Shaping a nanobody against ribosomal protein bS20

The surface this nanobody covers is a helical face, rich in arginine and lysine, on bS20, a protein of the bacterial small ribosomal subunit. All structures and effects described here come from computation, and none has been measured in an experiment.

Target sequence: MPQHKSAEKRMRTSAEARIRNRQKRTRCRAAEKKVLSLADKPTAQVELAKVFALLDHMATKGLYHQNTTARIKAKLSRHVGSLQG

Starting nanobody: QVQLQESGGGLVQPGGSLRLSCAASGRTSSNYAMGWFRQAPGKGREFVASIDWDGYFKDYTDSVKGRFTISRDNAKNTMYLQMNNLKPEDTATYYCARLKADGDVYYVENYDHWGQGTQVTVSS

A model of the two together, with the target as the first chain:
Amino acid sequence: MPQHKSAEKRMRTSAEARIRNRQKRTRCRAAEKKVLSLADKPTAQVELAKVFALLDHMATKGLYHQNTTARIKAKLSRHVGSLQG
Amino acid sequence: QVQLQESGGGLVQPGGSLRLSCAASGRTSSNYAMGWFRQAPGKGREFVASIDWDGYFKDYTDSVKGRFTISRDNAKNTMYLQMNNLKPEDTATYYCARLKADGDVYYVENYDHWGQGTQVTVSS
Repeated sequence: MPQHKSAEKRMRTSAEARIRNRQKRTRCRAAEKKVLSLADKPTAQVELAKVFALLDHMATKGLYHQNTTARIKAKLSRHVGSLQG
Repeated sequence: QVQLQESGGGLVQPGGSLRLSCAASGRTSSNYAMGWFRQAPGKGREFVASIDWDGYFKDYTDSVKGRFTISRDNAKNTMYLQMNNLKPEDTATYYCARLKADGDVYYVENYDHWGQGTQVTVSS
């Protein structure tokens, strides 16, 4: 049984997954920052809806725990709710 | 190590369509987000579109939304840009690029592998 080849595959697969996961986290963080940088409430509401979809995708892929997405959604909703519309 | 080659550019009338392709050498490019940028004479490279590694997230600059569609086929190691309803202001050299392992997709400096470009000219 070639255990050595299975370990090599797992290391390569893990490295590839780390690249892919980092890029999705970076995309998600950039979207969060965009919402936080907006002062125009209607524009921020549109971007907030997009970020909610991104966070749901992150949870579905197992990249974020559901508690993490809920915390981020609450933070962003409070920010957008505080804007003068 | 990684080489990108664009194809599919040409001369087209306003309202016409072109499909650009970006073939990547090297097996690891399917793990990366990819982007299209364009450069008109005398201007800097501007972001056009990006697609993440599995195709789920796509981003477009506002001037091309509804007209351009980015896609990819990871089995062929190729990314595409379908350009419909072309306008004279779309005239530029189009470049494909691969995002670094970390970076915001909108910024040129976050891409570390570039193709040589393909010319798109939209003229009446």

Residues are numbered sequentially along each chain, without an antibody numbering scheme. Every substitution is in the nanobody, and bS20 residues are marked as the target's. Each mutant is compared with the parent sequence, the best design up to that point.

1. What happens with N31K/D59M/D104V, one substitution in each CDR loop? The mutant ranks far worse, and no reliable complex is modelled. In the parent, N31 hydrogen-bonds to target R20, D59 forms a salt bridge with target R27, and D104 only grazes the surface. Putting lysine beside an arginine while removing a charge pair plausibly hurts, though the substitutions cannot be judged separately.

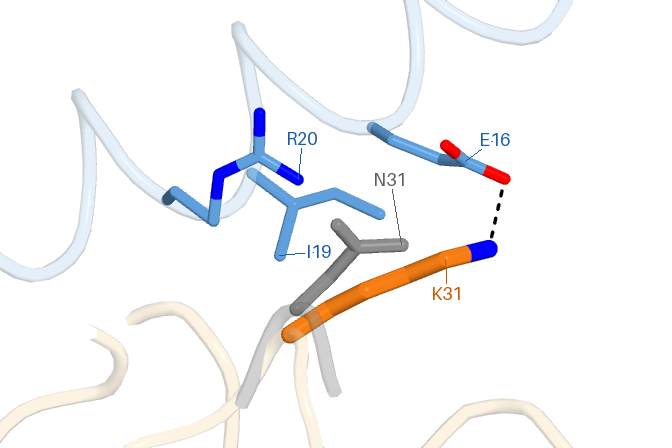
N31K near target E16, I19 and R20, with the old side chain gray, the new one orange and target residues blue. In every panel, a dashed line is a polar contact in that particular model; the text counts only contacts that most of the models share.

2. How does D52V/A101L, in CDR2 and CDR3, fare? It is predicted to be strongly deleterious, leaving the binding mode uncertain. Valine cannot keep the salt bridge from D52 to target K24, and leucine adds bulk where A101 brushes target I19, R22 and Q23. Either could be responsible.

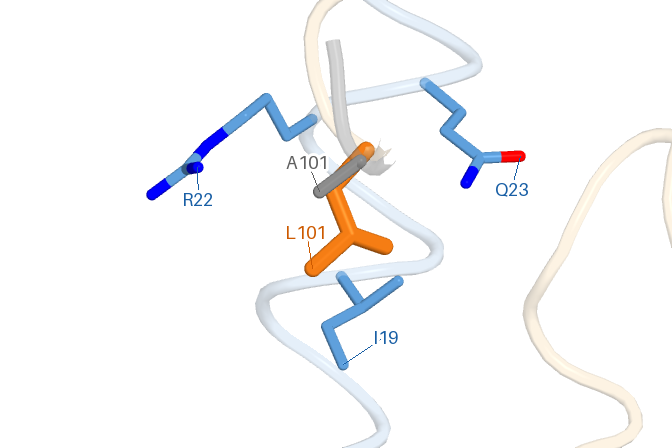
A101L, overlaid on the parent's pose, with target I19, R22 and Q23.

3. What about Y56F/A101P, in the same two loops? This mutant ranks better and becomes the parent sequence. Y56 rests against target H57, whereas F56, lacking the hydroxyl, also reaches target A53 and L54, a nonpolar patch that may suit it. P101 settles against target I19 and R22 and may stiffen CDR3. D102 trades its hydrogen bond to target T26 for a salt bridge with target R22, and a backbone hydrogen bond to target Q23 shifts from K100 to N31. The credit belongs to the pair.

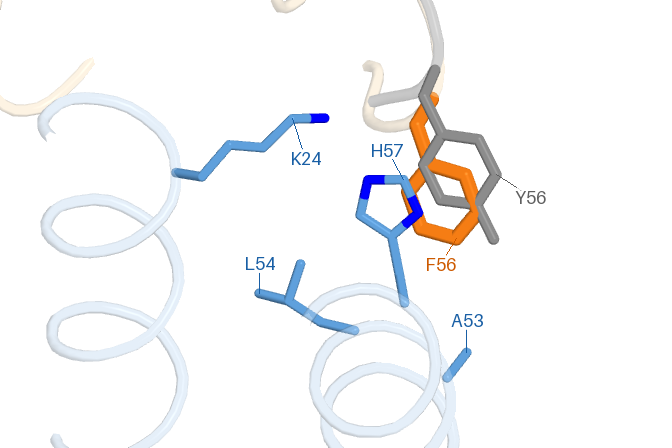
Y56F with target K24, A53, L54 and H57.

4. Where does N31F/Y32V/D102Y, in CDR1 and CDR3, land? It is computed to be unfavorable. F31 lies along target E16, I19 and R20 but loses the hydrogen bonds of N31, and V32 only skims target I19, which Y32 leans on. Y102 still touches target R22, without the salt bridge. Added ring surface apparently does not repay these losses.

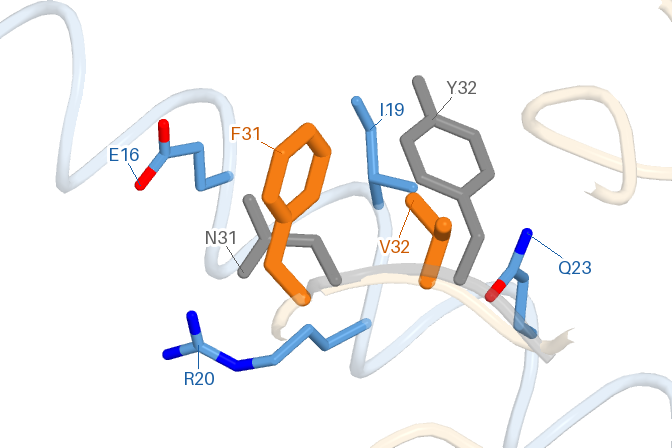
N31F/Y32V with target E16, I19, R20 and Q23.

5. What does S30D/D52Y do to CDR1 and CDR2? The prediction is strongly deleterious. Y52 gives up the salt bridge to target K24 and instead lies against target Q23, K24 and R27. Position 30 has no stable contact as serine or aspartate, so the contacts do not readily explain so large a drop.

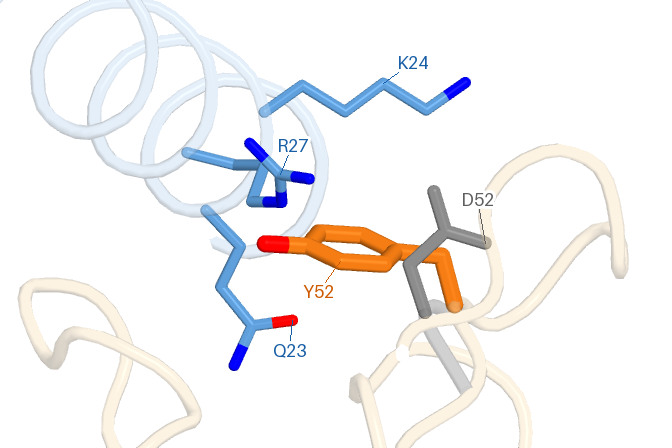
D52Y with target Q23, K24 and R27.

6. And if the pairing is D52Y/V105P, with the second substitution in CDR3? The effect is predicted to be neutral, so the parent stays. Y52 meets target Q23 and R27. That arginine also gains contact with P105, where valine had no steady partner, and a hydrogen bond from Y106. These gains may offset the lost salt bridge, and they show that tyrosine at 52 can be tolerated.

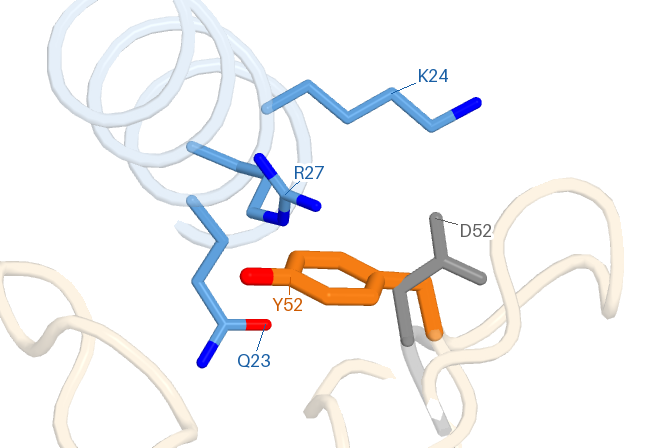
D52Y beside target Q23, K24 and R27.

7. How does F56L/G103P, in CDR2 and CDR3, compare? It ranks far worse, with no dependable docking. Leucine removes the flat ring that covers target A53, L54 and H57. Proline restricts the backbone where G103 passes target T26, perhaps forbidding a turn the loop needs.

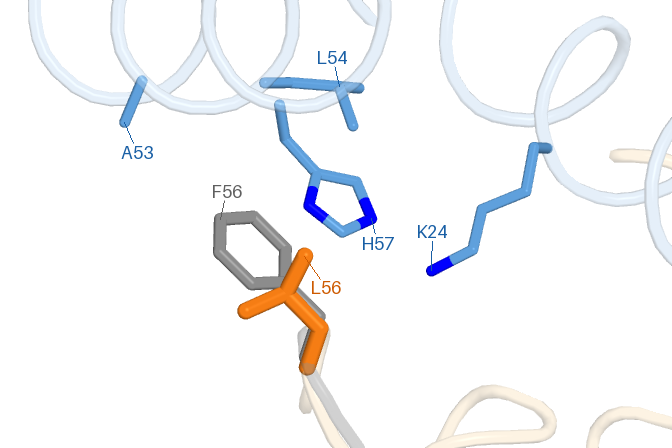
F56L, overlaid on the parent's pose, with target K24, A53, L54 and H57.

8. What comes of F56A/D59S/D104W? This combination is computed to be highly unfavorable, and the nanobody cannot be placed with confidence. CDR2 loses both the ring over target A53, L54 and H57 and the salt bridge to target R27. Tryptophan also adds bulk at a position that has no steady contact in the parent.

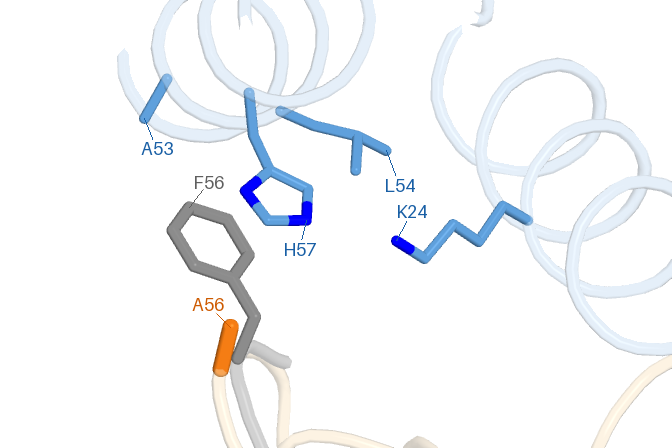
F56A with target K24, A53, L54 and H57.

9. What is the effect of A33E/F57K/Y106P, spread over all three loops? A strongly deleterious result is predicted, without a trustworthy complex. The backbone of A33 bonds to target Q23, so glutamate may be crowded there. Lysine replaces a ring that lies against target R27 and L54, inviting repulsion from the arginine. Y106 only grazes target K34, but proline could distort its loop.

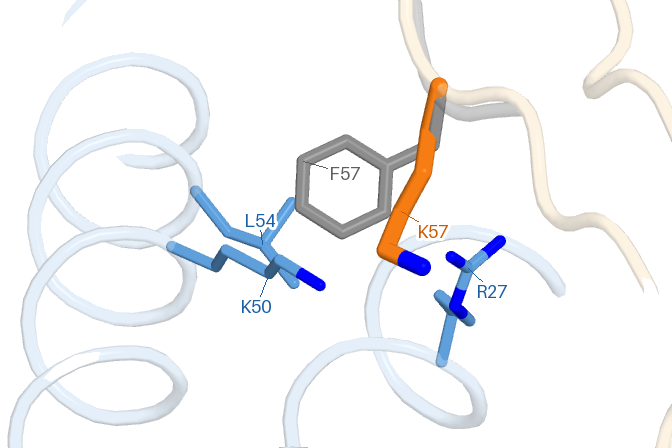
F57K, overlaid on the parent's pose, with target R27, K50 and L54.

10. How do two CDR2 substitutions, D52W/F56R, turn out? The mutant ranks far worse and finds no well-defined position. Tryptophan removes the salt bridge to target K24, while arginine brings positive charge to the patch at target A53, L54 and H57. That charge seems a poor match for an already basic surface.

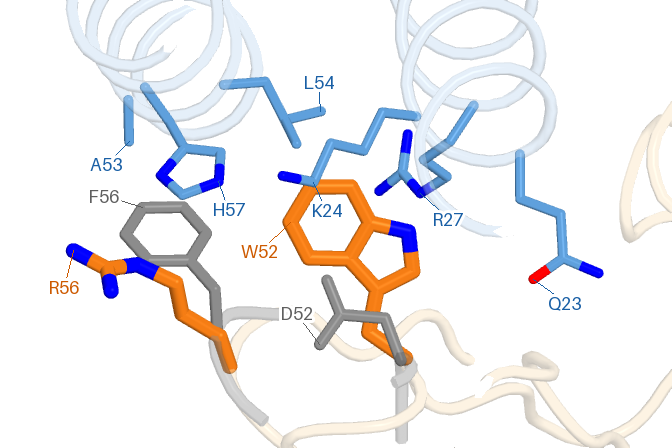
D52W/F56R with target Q23, K24, R27, A53, L54 and H57.

11. What follows from Y32S/D102Y/Y106F, in CDR1 and CDR3? The computed effect is highly unfavorable, and the arrangement of the complex is unresolved. Serine is probably too small to cover target I19 as Y32 does, and Y102 cannot form the salt bridge with target R22. Y106F alters a residue at the very edge of the interface.

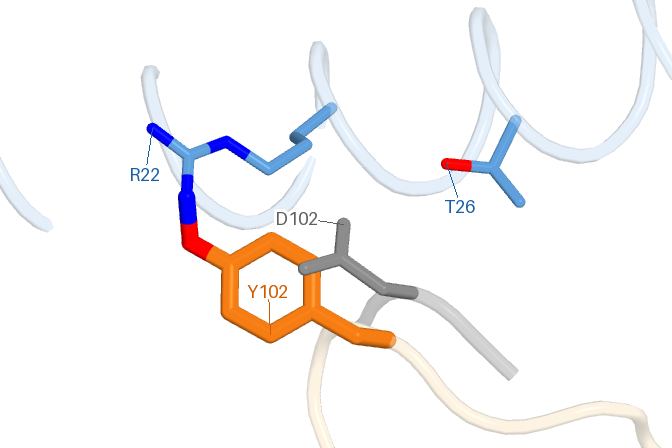
D102Y with target R22 and T26.

12. What does D52Y/D104V/V105P give? It is predicted to be beneficial and becomes the parent sequence. Y52 again exchanges the salt bridge for contact with target Q23 and R27, and P105 joins it at the arginine. Only D104V separates this mutant from the neutral sixth, so valine makes the difference in this background. It touches target T26 and A30 only lightly, and may help by offering them a nonpolar neighbor in place of a charge.

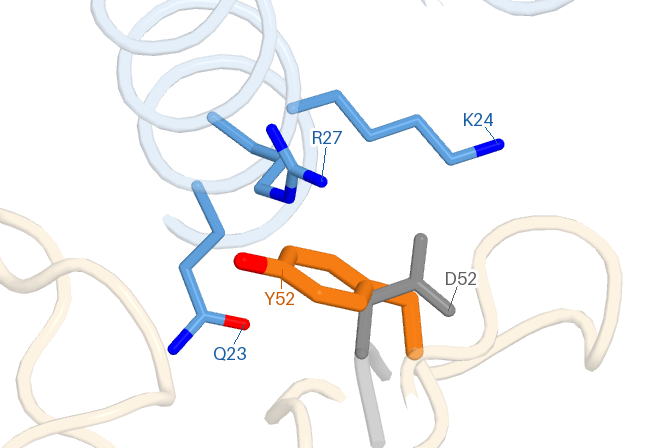
D52Y next to target Q23, K24 and R27.

13. How does Y52T/F57N/P101L, in CDR2 and CDR3, measure up? It ranks far worse, and no convincing complex emerges. Small polar side chains replace two rings: Y52 over target Q23 and R27, and F57, which now spans target K24, R27, L54, H57 and M58. Much buried surface is probably lost, along with the proline against target R22.

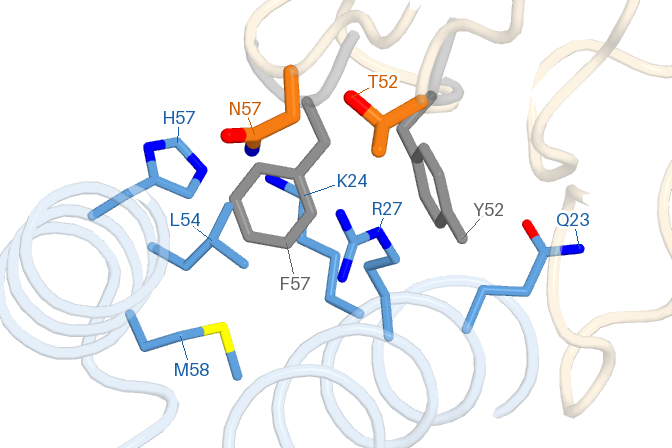
F57N/Y52T, overlaid on the parent's pose, with target Q23, K24, R27, L54, H57 and M58.

14. What about F57W/K100H, again in CDR2 and CDR3? The pair is computed to be favorable and is carried forward as the parent sequence. W57 meets the same target residues as F57, and its larger ring may fill the space between them more fully. H100 loses the backbone bond from K100 to target Q23 and only brushes target R22, but it reduces the positive charge near that arginine. P101 gains a backbone hydrogen bond to target T26. Neither substitution is tested alone.

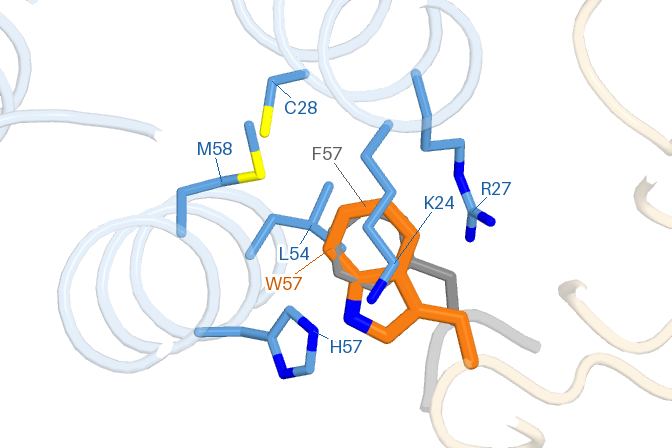
F57W with target K24, R27, C28, L54, H57 and M58.

15. Where does W57D/P105V leave the design? It is predicted to be strongly deleterious, with no credible binding mode. Aspartate might seem suited to target K24 and R27, but it cannot cover target L54 and M58 as tryptophan does. Reverting P105 also removes the proline that rests on target R27.

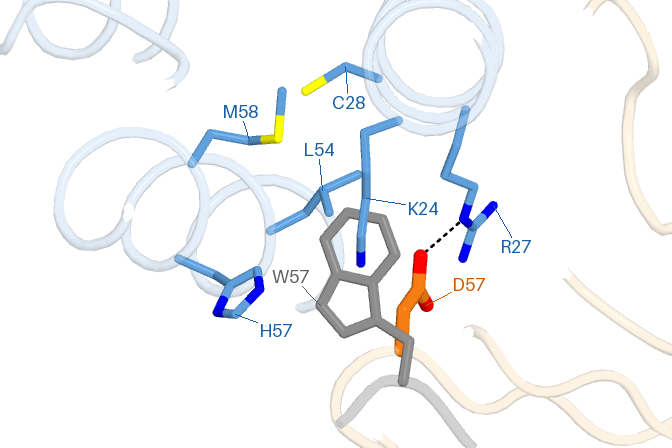
W57D with target K24, R27, C28, L54, H57 and M58.

16. What happens with S30D/W53D/H100K, one in each loop? The mutant ranks worse. W53 lies against target R20 and K24 and hydrogen-bonds to the former's backbone. D53 loses that bond but gains a salt bridge with the lysine. K100 recovers its backbone bond to target Q23, N31 loses its hold on target R20, and D30 makes no steady contact. The new charge pair apparently cannot make up for the rest.

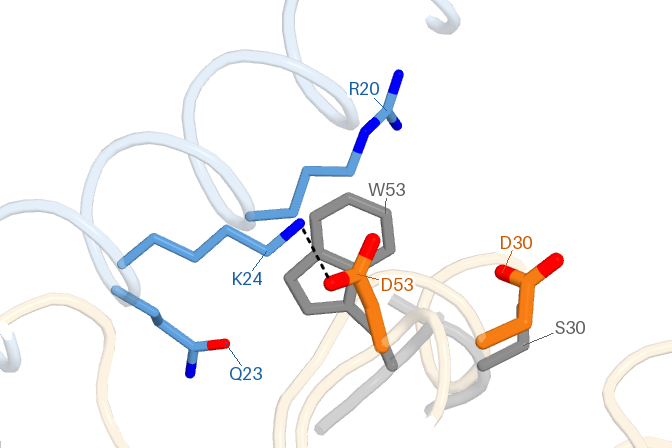
W53D/S30D with target R20, Q23 and K24.

17. How does Y52R/D54Y/D102N, in CDR2 and CDR3, behave? It is computed to be highly unfavorable, and its placement is unreliable. The salt bridges from D54 to target K24 and from D102 to target R22 both become impossible, and arginine replaces the ring beside target R27. All three substitutions make the nanobody more positive against a positive face.

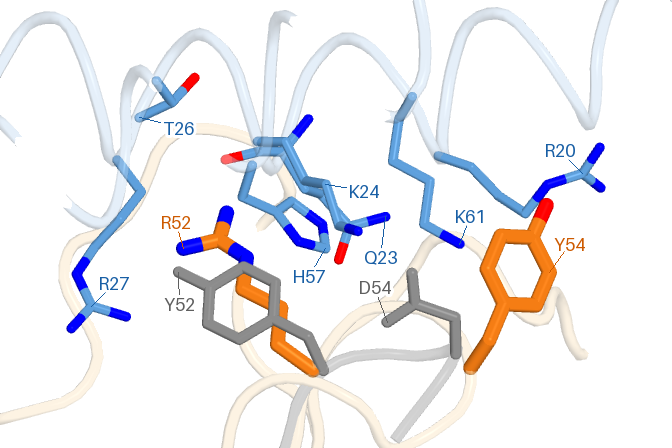
D54Y/Y52R, overlaid on the parent's pose, with target R20, Q23, K24, T26, R27, H57 and K61.

18. What does F56L/D102E/Y106S do in these two loops? A deleterious effect is predicted. F56 now contacts target H57 and K61, and leucine keeps only the histidine. E102 touches target R22 but forms no salt bridge despite its charge, suggesting that length matters. S106 loses the hydrogen bond from Y106 to target R27.

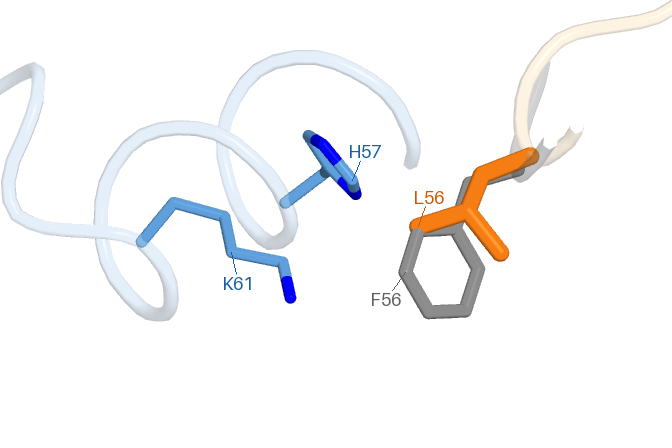
F56L with target H57 and K61.

The best design overall is the fourteenth mutant. It carries D52Y/Y56F/F57W/K100H/A101P/D104V/V105P, ranks far better than the start and has a confidently predicted interface.

Final nanobody: QVQLQESGGGLVQPGGSLRLSCAASGRTSSNYAMGWFRQAPGKGREFVASIYWDGFWKDYTDSVKGRFTISRDNAKNTMYLQMNNLKPEDTATYYCARLHPDGVPYYVENYDHWGQGTQVTVSS

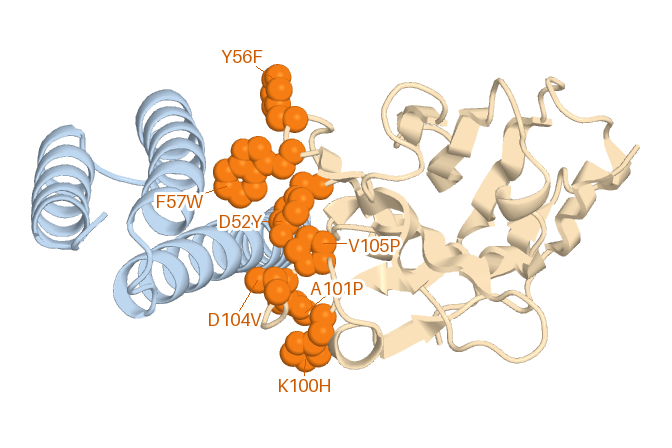
The final complex, with the target pale blue, the nanobody pale orange and side chains that differ from the start as orange spheres.

What, then, does this target want? The predictions favor an aromatic CDR2: Y52 against target Q23 and R27, W53 along target R20 and K24, F56 by target H57, and W57 reaching target L54 and M58. Around these rings they favor aspartates at 54, 59 and 102, paired with target K24, R27 and R22 respectively. In CDR1, they favor N31 for hydrogen bonding to target R20, a small A33 by target Q23, and Y32 to cover target I19. In CDR3, they favor proline at 101 by target R22, with V104, P105 and Y106 gathered around target R27.

The predictions disfavor adding lysine or arginine at the interface, replacing the CDR2 rings with smaller or charged side chains, and removing those three aspartates. Proline appears useful only at particular sites, since the mutants carrying it at 103 or 106 rank far worse. Because every mutant combines substitutions, most of these preferences are inferences about residues acting together.